# Designing a nanobody against a DUF302 domain-containing protein

Target, a DUF302 domain-containing protein from Enterobacterales: MIKYESQYNYAQTRENLVNAVKEHQLVLFGEFDHAKAAENVNLRMPPTTVLVFGNPSVGTPLMLNQPDLALDLPFHVLIREQSGEKVIVAYKPASSLLQGGLDEASVQKLEKLEKLVRKVIDE

Starting nanobody, numbered sequentially along the chain: EVQLVESGGGLVQAGGSLRLSCAASGFTFSKYIMDWYRQAPGKQRVVVASIYPKGRANYSNSVKGRFTISRDNAKNTVYLQMNSLKPEDTAVYYCAARPRRVDEPGSTYWGQGTQVTVSS

None of these binders has been made or assayed, so every structure and binding effect is a prediction.

## 1. R56W

Problem: In the starting design, our first template, R56 of CDR2 hydrogen-bonds to the backbone of target Q7 and rests against target Y8. What does R56W do?

Solution: It is predicted to weaken binding greatly. Tryptophan only grazes target Q7 and N9, and the hydrogen bond disappears. A rigid ring probably cannot follow this loop as flexible arginine does.

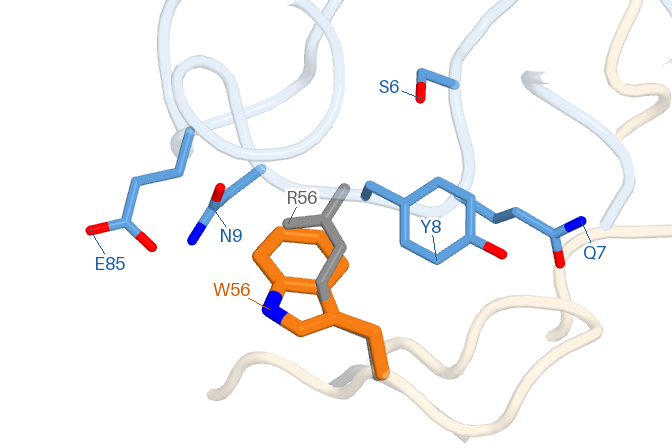
R56W near target Q7, Y8 and N9, with the old side chain gray, the new one orange and target residues blue. Dashes in these pictures mark polar contacts in a single prediction; the description keeps to bonds found in a majority of the models.

## 2. Y52H+R100H

Problem: Binder Y52 in CDR2 hydrogen-bonds to target E5 and lies against E5 and Q7. Binder R100 in CDR3 bonds to the target backbone at E5 and I121, touches Q7 and forms a salt bridge with D122. How does Y52H+R100H fare?

Solution: The pair is predicted to weaken binding sharply, and no reliable complex emerges. Shorter, mostly neutral histidines may not reach the old partners, but neither replacement can be singled out.

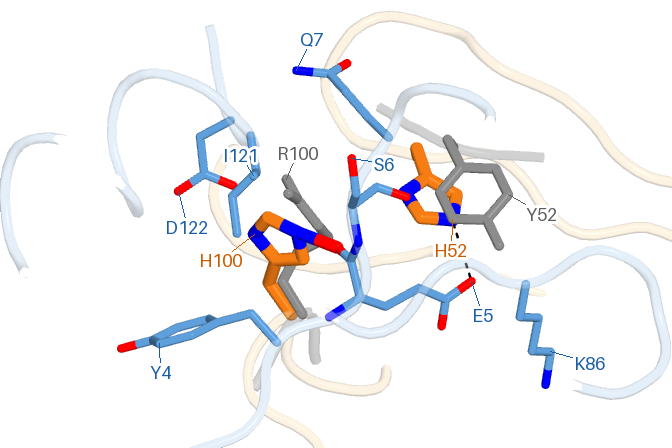
Y52H+R100H near target E5, Q7, I121 and D122.

## 3. R56W+N58D

Problem: Binder R56 contacts target Q7 and Y8, while its CDR2 neighbor N58 hydrogen-bonds to the backbone of target G84. What follows from R56W+N58D?

Solution: This design is predicted to weaken binding greatly. Its placement on the target is uncertain. R56W is already costly alone, so we learn little about aspartate.

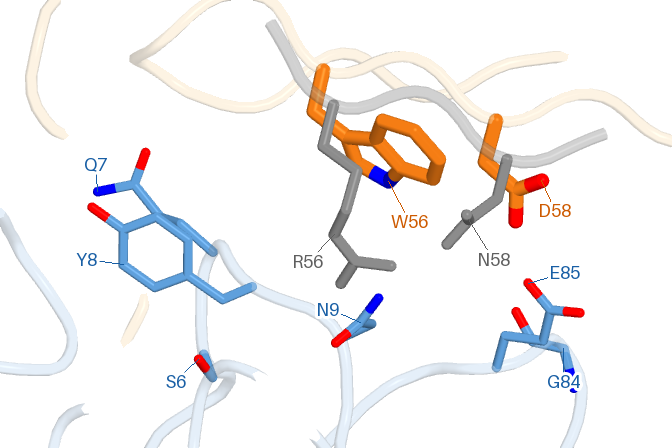
R56W+N58D near target Q7, Y8, G84 and E85.

## 4. N58L

Problem: The amide of binder N58 bonds to the backbone of target G84. What happens with the nonpolar side chain of N58L?

Solution: N58L is predicted to strengthen binding and enters the template. Leucine settles against target E85 and K86, whose hydrocarbon stems likely suit it despite their charged tips. Binder R56 also shifts its hydrogen bond from the backbone of target Q7 to that of E85.

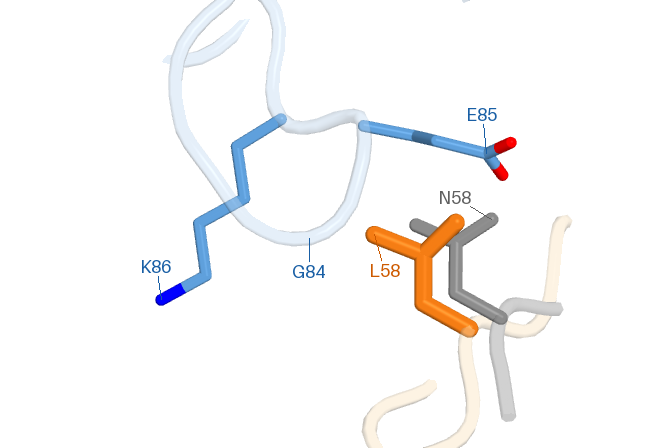
N58L beside target G84, E85 and K86.

## 5. R101V+D103L

Problem: In CDR3, R101 leans on target I2 and Y4. Binder D103 touches target I2 and K3 and hydrogen-bonds to the K3 backbone. How does this strand receive R101V+D103L?

Solution: Together they are predicted to weaken binding. V101 reaches only target Y4, and L103 makes no lasting contact. Losing the hold on target I2 and the K3 hydrogen bond plausibly outweighs any added hydrophobicity.

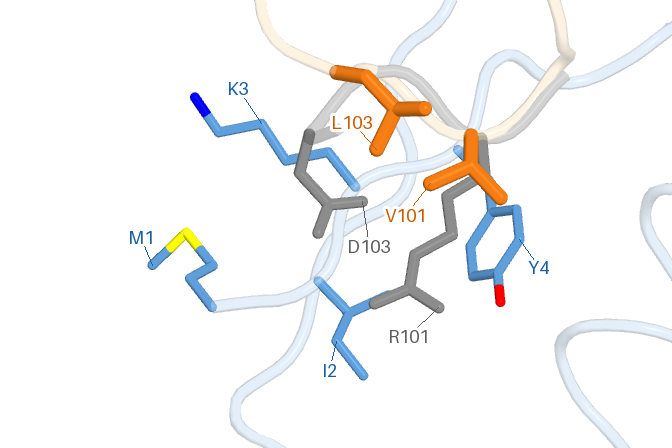
R101V+D103L along target I2, K3 and Y4.

## 6. L58K+R98E

Problem: Binder L58 sits against target E85 and K86. R98 in CDR3 forms a salt bridge with target E5 and lies near the positive K86. What do the new charges of L58K+R98E bring?

Solution: They are predicted to weaken binding severely, leaving no dependable bound arrangement. Glutamate might repel target E5, and lysine might forfeit leucine's packing; their shares cannot be separated.

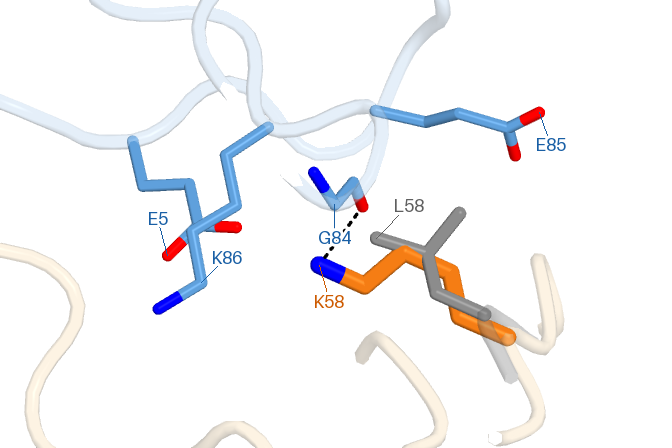
L58K with target E5, E85 and K86.

## 7. R56S+D103E

Problem: Binder R56 now lies along target Y8 and N9 and bonds to the E85 backbone, while binder D103 engages target I2 and K3. What should we expect of R56S+D103E?

Solution: The combination is predicted to weaken binding greatly. Serine bonds to the backbone of target Q7 but seems too short to span the neighboring loops. E103 has no stable partner, suggesting that negative charge alone does not secure aspartate's contacts.

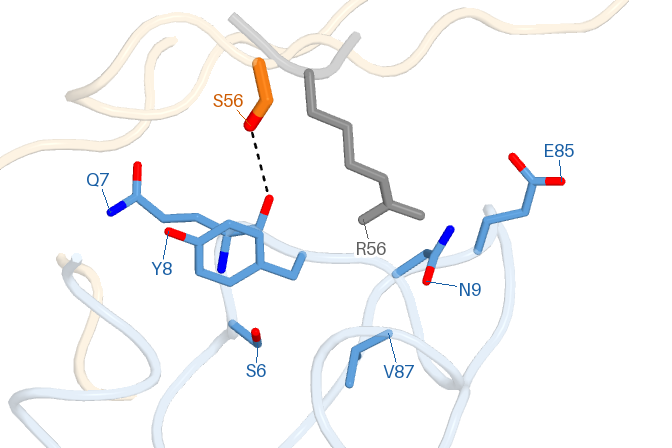
R56S near target Q7, Y8, N9 and E85.

## 8. Y52K+V102D

Problem: Binder Y52 meets target E5 and Q7. V102 in CDR3 pairs backbone to backbone with target K3 and touches K3 and E5. Y52K+V102D puts opposite charges near target E5 and K3. With what result?

Solution: This pair is predicted to weaken binding sharply. The binder cannot be placed with confidence, so contacts offer no explanation. Perhaps stripping water from the new charges costs more than pairing them returns.

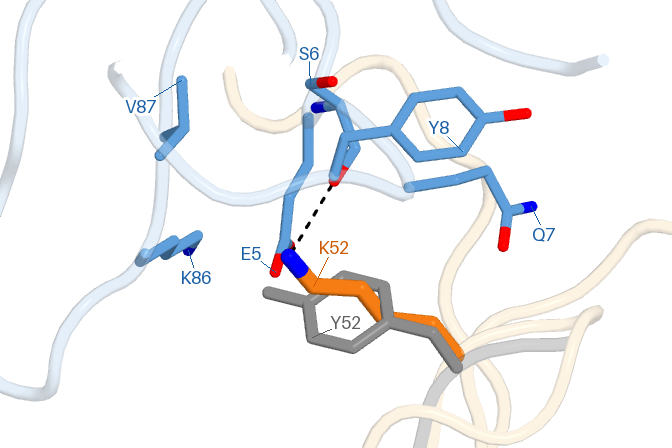
Y52K near target E5, S6 and Q7.

## 9. L58A+D103Y

Problem: Binder L58 touches target E85 and K86, and binder D103 touches target I2 and K3. What if L58A+D103Y shrinks the first and enlarges the second?

Solution: Doing so is predicted to weaken binding greatly. Alanine merely brushes target G84 and E85, and tyrosine finds no consistent contact. A new salt bridge from binder K64 to target E85 apparently cannot compensate.

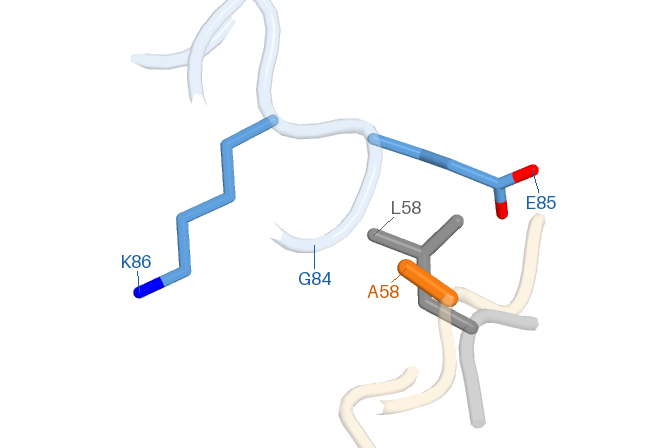
L58A beside target G84, E85 and K86.

## 10. K54V+R100L

Problem: K54 in CDR2 touches target Q7 and bonds to it through its own backbone. Binder R100 meets target Q7, bonds to the E5 and I121 backbones and pairs with the charge of D122. Where does K54V+R100L lead?

Solution: The design is predicted to strengthen binding and becomes the template. V54 keeps its bond and adds contact with target Y8. L100 gives up the salt bridge and the I121 bond, but retains backbone pairing with target E5 and nestles against Q7 and I121. Binder R56 gains a bond to the target Y8 backbone. Nonpolar packing may repay the lost polar contacts, though neither replacement is tested alone.

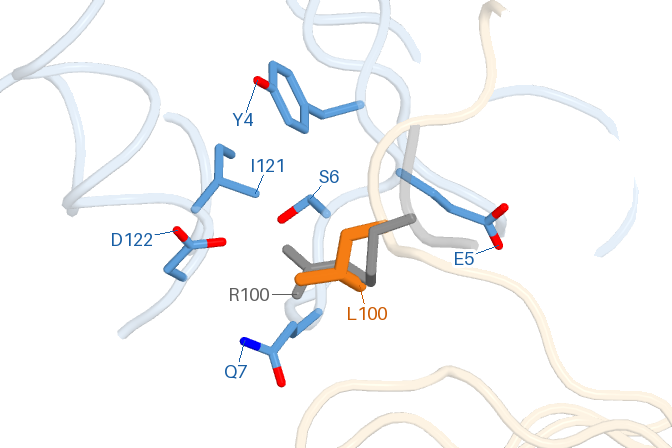
R100L among target E5, Q7, I121 and D122.

## 11. R56S+R101Q

Problem: Binder R56 now links the backbones of target Y8 and E85, and binder R101 covers target I2 and Y4. How do the smaller, neutral side chains of R56S+R101Q perform?

Solution: They are predicted to weaken binding by a wide margin. Serine bonds only to the target Q7 backbone, and glutamine keeps target Y4 but loses I2. Lost reach is the likely cause, even with binder K64 pairing with target E85.

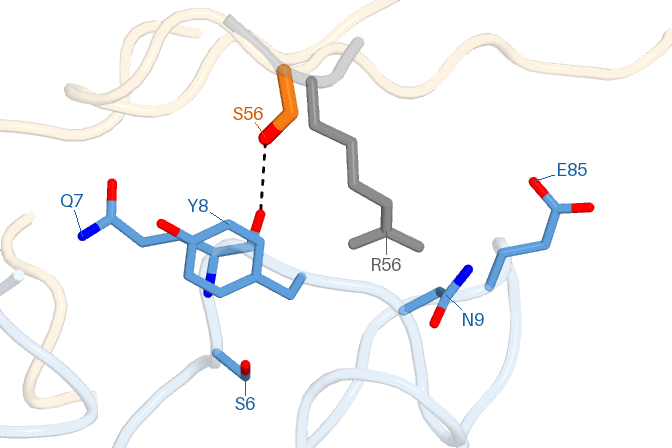
R56S with target Q7, Y8, N9 and E85.

## 12. L58P

Problem: Binder L58 rests on target E85 and K86. Proline is also nonpolar, so what does L58P do?

Solution: Proline is predicted to weaken binding. It touches target E85 but not K86, while binder K64 forms a salt bridge with E85. The compact ring probably covers too little of the patch and may constrain the backbone.

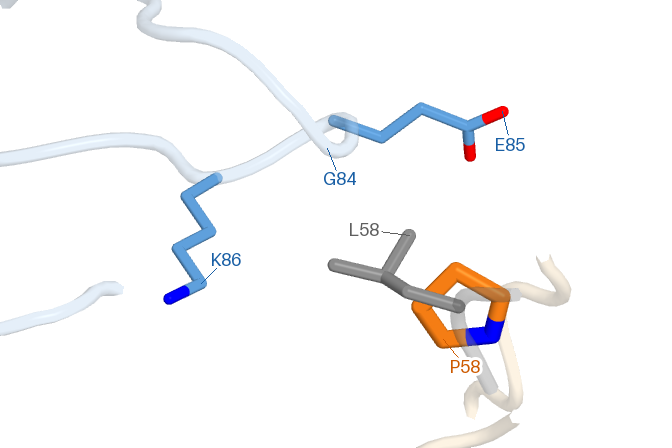
L58P beside target G84, E85 and K86.

## 13. R56K

Problem: Binder R56 bonds to the backbones of target Y8 and E85 and lies against Y8 and N9. R56K keeps the positive charge; what happens to binding?

Solution: The replacement is predicted to weaken it. Lysine keeps the bond to target Y8 but loses the E85 bond and the packing. Arginine's broad guanidinium group seems able to bridge these loops where an amine cannot.

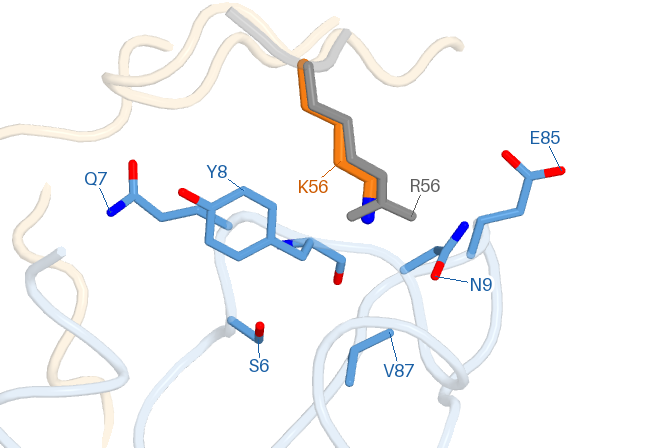
R56K near target Y8, N9 and E85.

## 14. L58H

Problem: Return to binder L58, against target E85 and K86. How does the polar ring of L58H compare?

Solution: Histidine is predicted to weaken binding greatly. It contacts only target E85. Proline also loses K86 yet costs less, so histidine's polarity or flat shape may carry a further penalty.

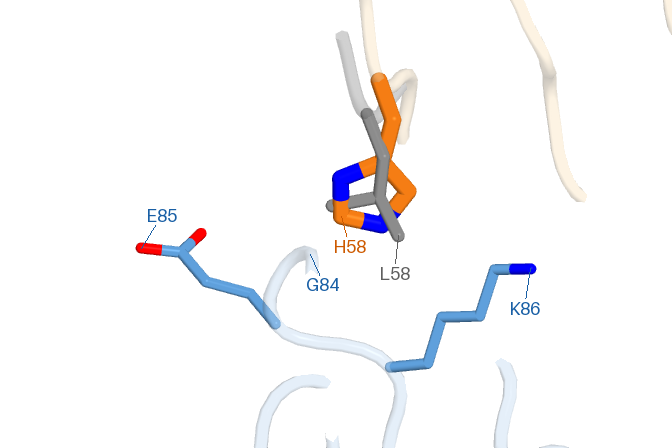
L58H beside target G84, E85 and K86.

## 15. Y52H+R56Y

Problem: Binder Y52 engages target E5 and Q7, and binder R56 spans target Y8, N9 and E85. What comes of Y52H+R56Y?

Solution: These replacements are predicted to weaken binding sharply. Histidine bonds to target E5 and the S6 backbone and touches Q7, but stops packing against E5. Tyrosine lies along target Q7, Y8 and N9 without arginine's hydrogen bonds. Those missing bonds may matter, as with lysine, although histidine could contribute too.

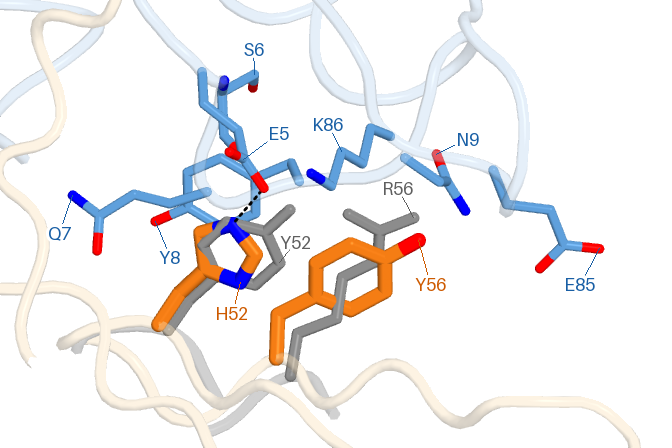
Y52H+R56Y near target E5, S6, Q7, Y8 and N9.

## 16. Y32M+V102I

Problem: Y32 in CDR1 has no persistent contact with the target. Binder V102 pairs with the backbone of target K3 and now touches K3 and Y4. What is the effect of Y32M+V102I?

Solution: The pair is predicted to strengthen binding and is carried forward. M32 likewise lacks a lasting partner, and I102 keeps valine's interactions, so the contacts do not explain the gain. Isoleucine might fit more snugly, or methionine might act indirectly.

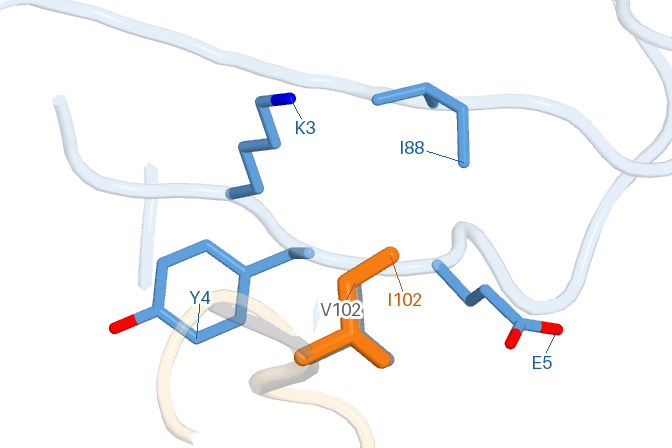
V102I near target K3, Y4, E5 and I88.

## What the target wants from a binder

The best design carries Y32M+K54V+N58L+R100L+V102I, a set predicted to strengthen binding greatly over the start.

Final sequence: EVQLVESGGGLVQAGGSLRLSCAASGFTFSKMIMDWYRQAPGKQRVVVASIYPVGRALYSNSVKGRFTISRDNAKNTVYLQMNSLKPEDTAVYYCAARPLRIDEPGSTYWGQGTQVTVSS

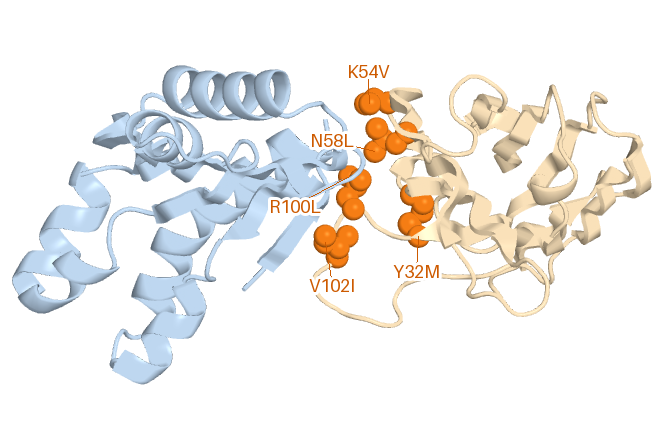
The whole final complex, with the target pale blue, the binder pale orange and side chains that differ from the start as orange spheres.

The predictions favor a CDR3 that pairs its backbone with the target's first strand, binder 100 with target E5 and binder 102 with target K3. Branched nonpolar side chains suit these positions, as valine suits binder 54 beside target Q7 and Y8, although all this evidence comes from paired replacements.

The clearest predicted preferences lie in CDR2. Position 56 favors arginine, which links the backbones of target Y8 and E85; even lysine falls short. Position 58 favors leucine, lying across target E85 and K86, over asparagine, proline or histidine.

Less directly, the predictions support keeping binder Y52 and R98 around target E5, the long R101 over target I2 and Y4, and the short D103 at target K3. Binder I33 and P53 also touch the target but remain untested. The modelled results argue against short or aromatic side chains at 56, small or polar ones at 58, and trading a well-packed residue for a charge simply because an opposite charge lies nearby.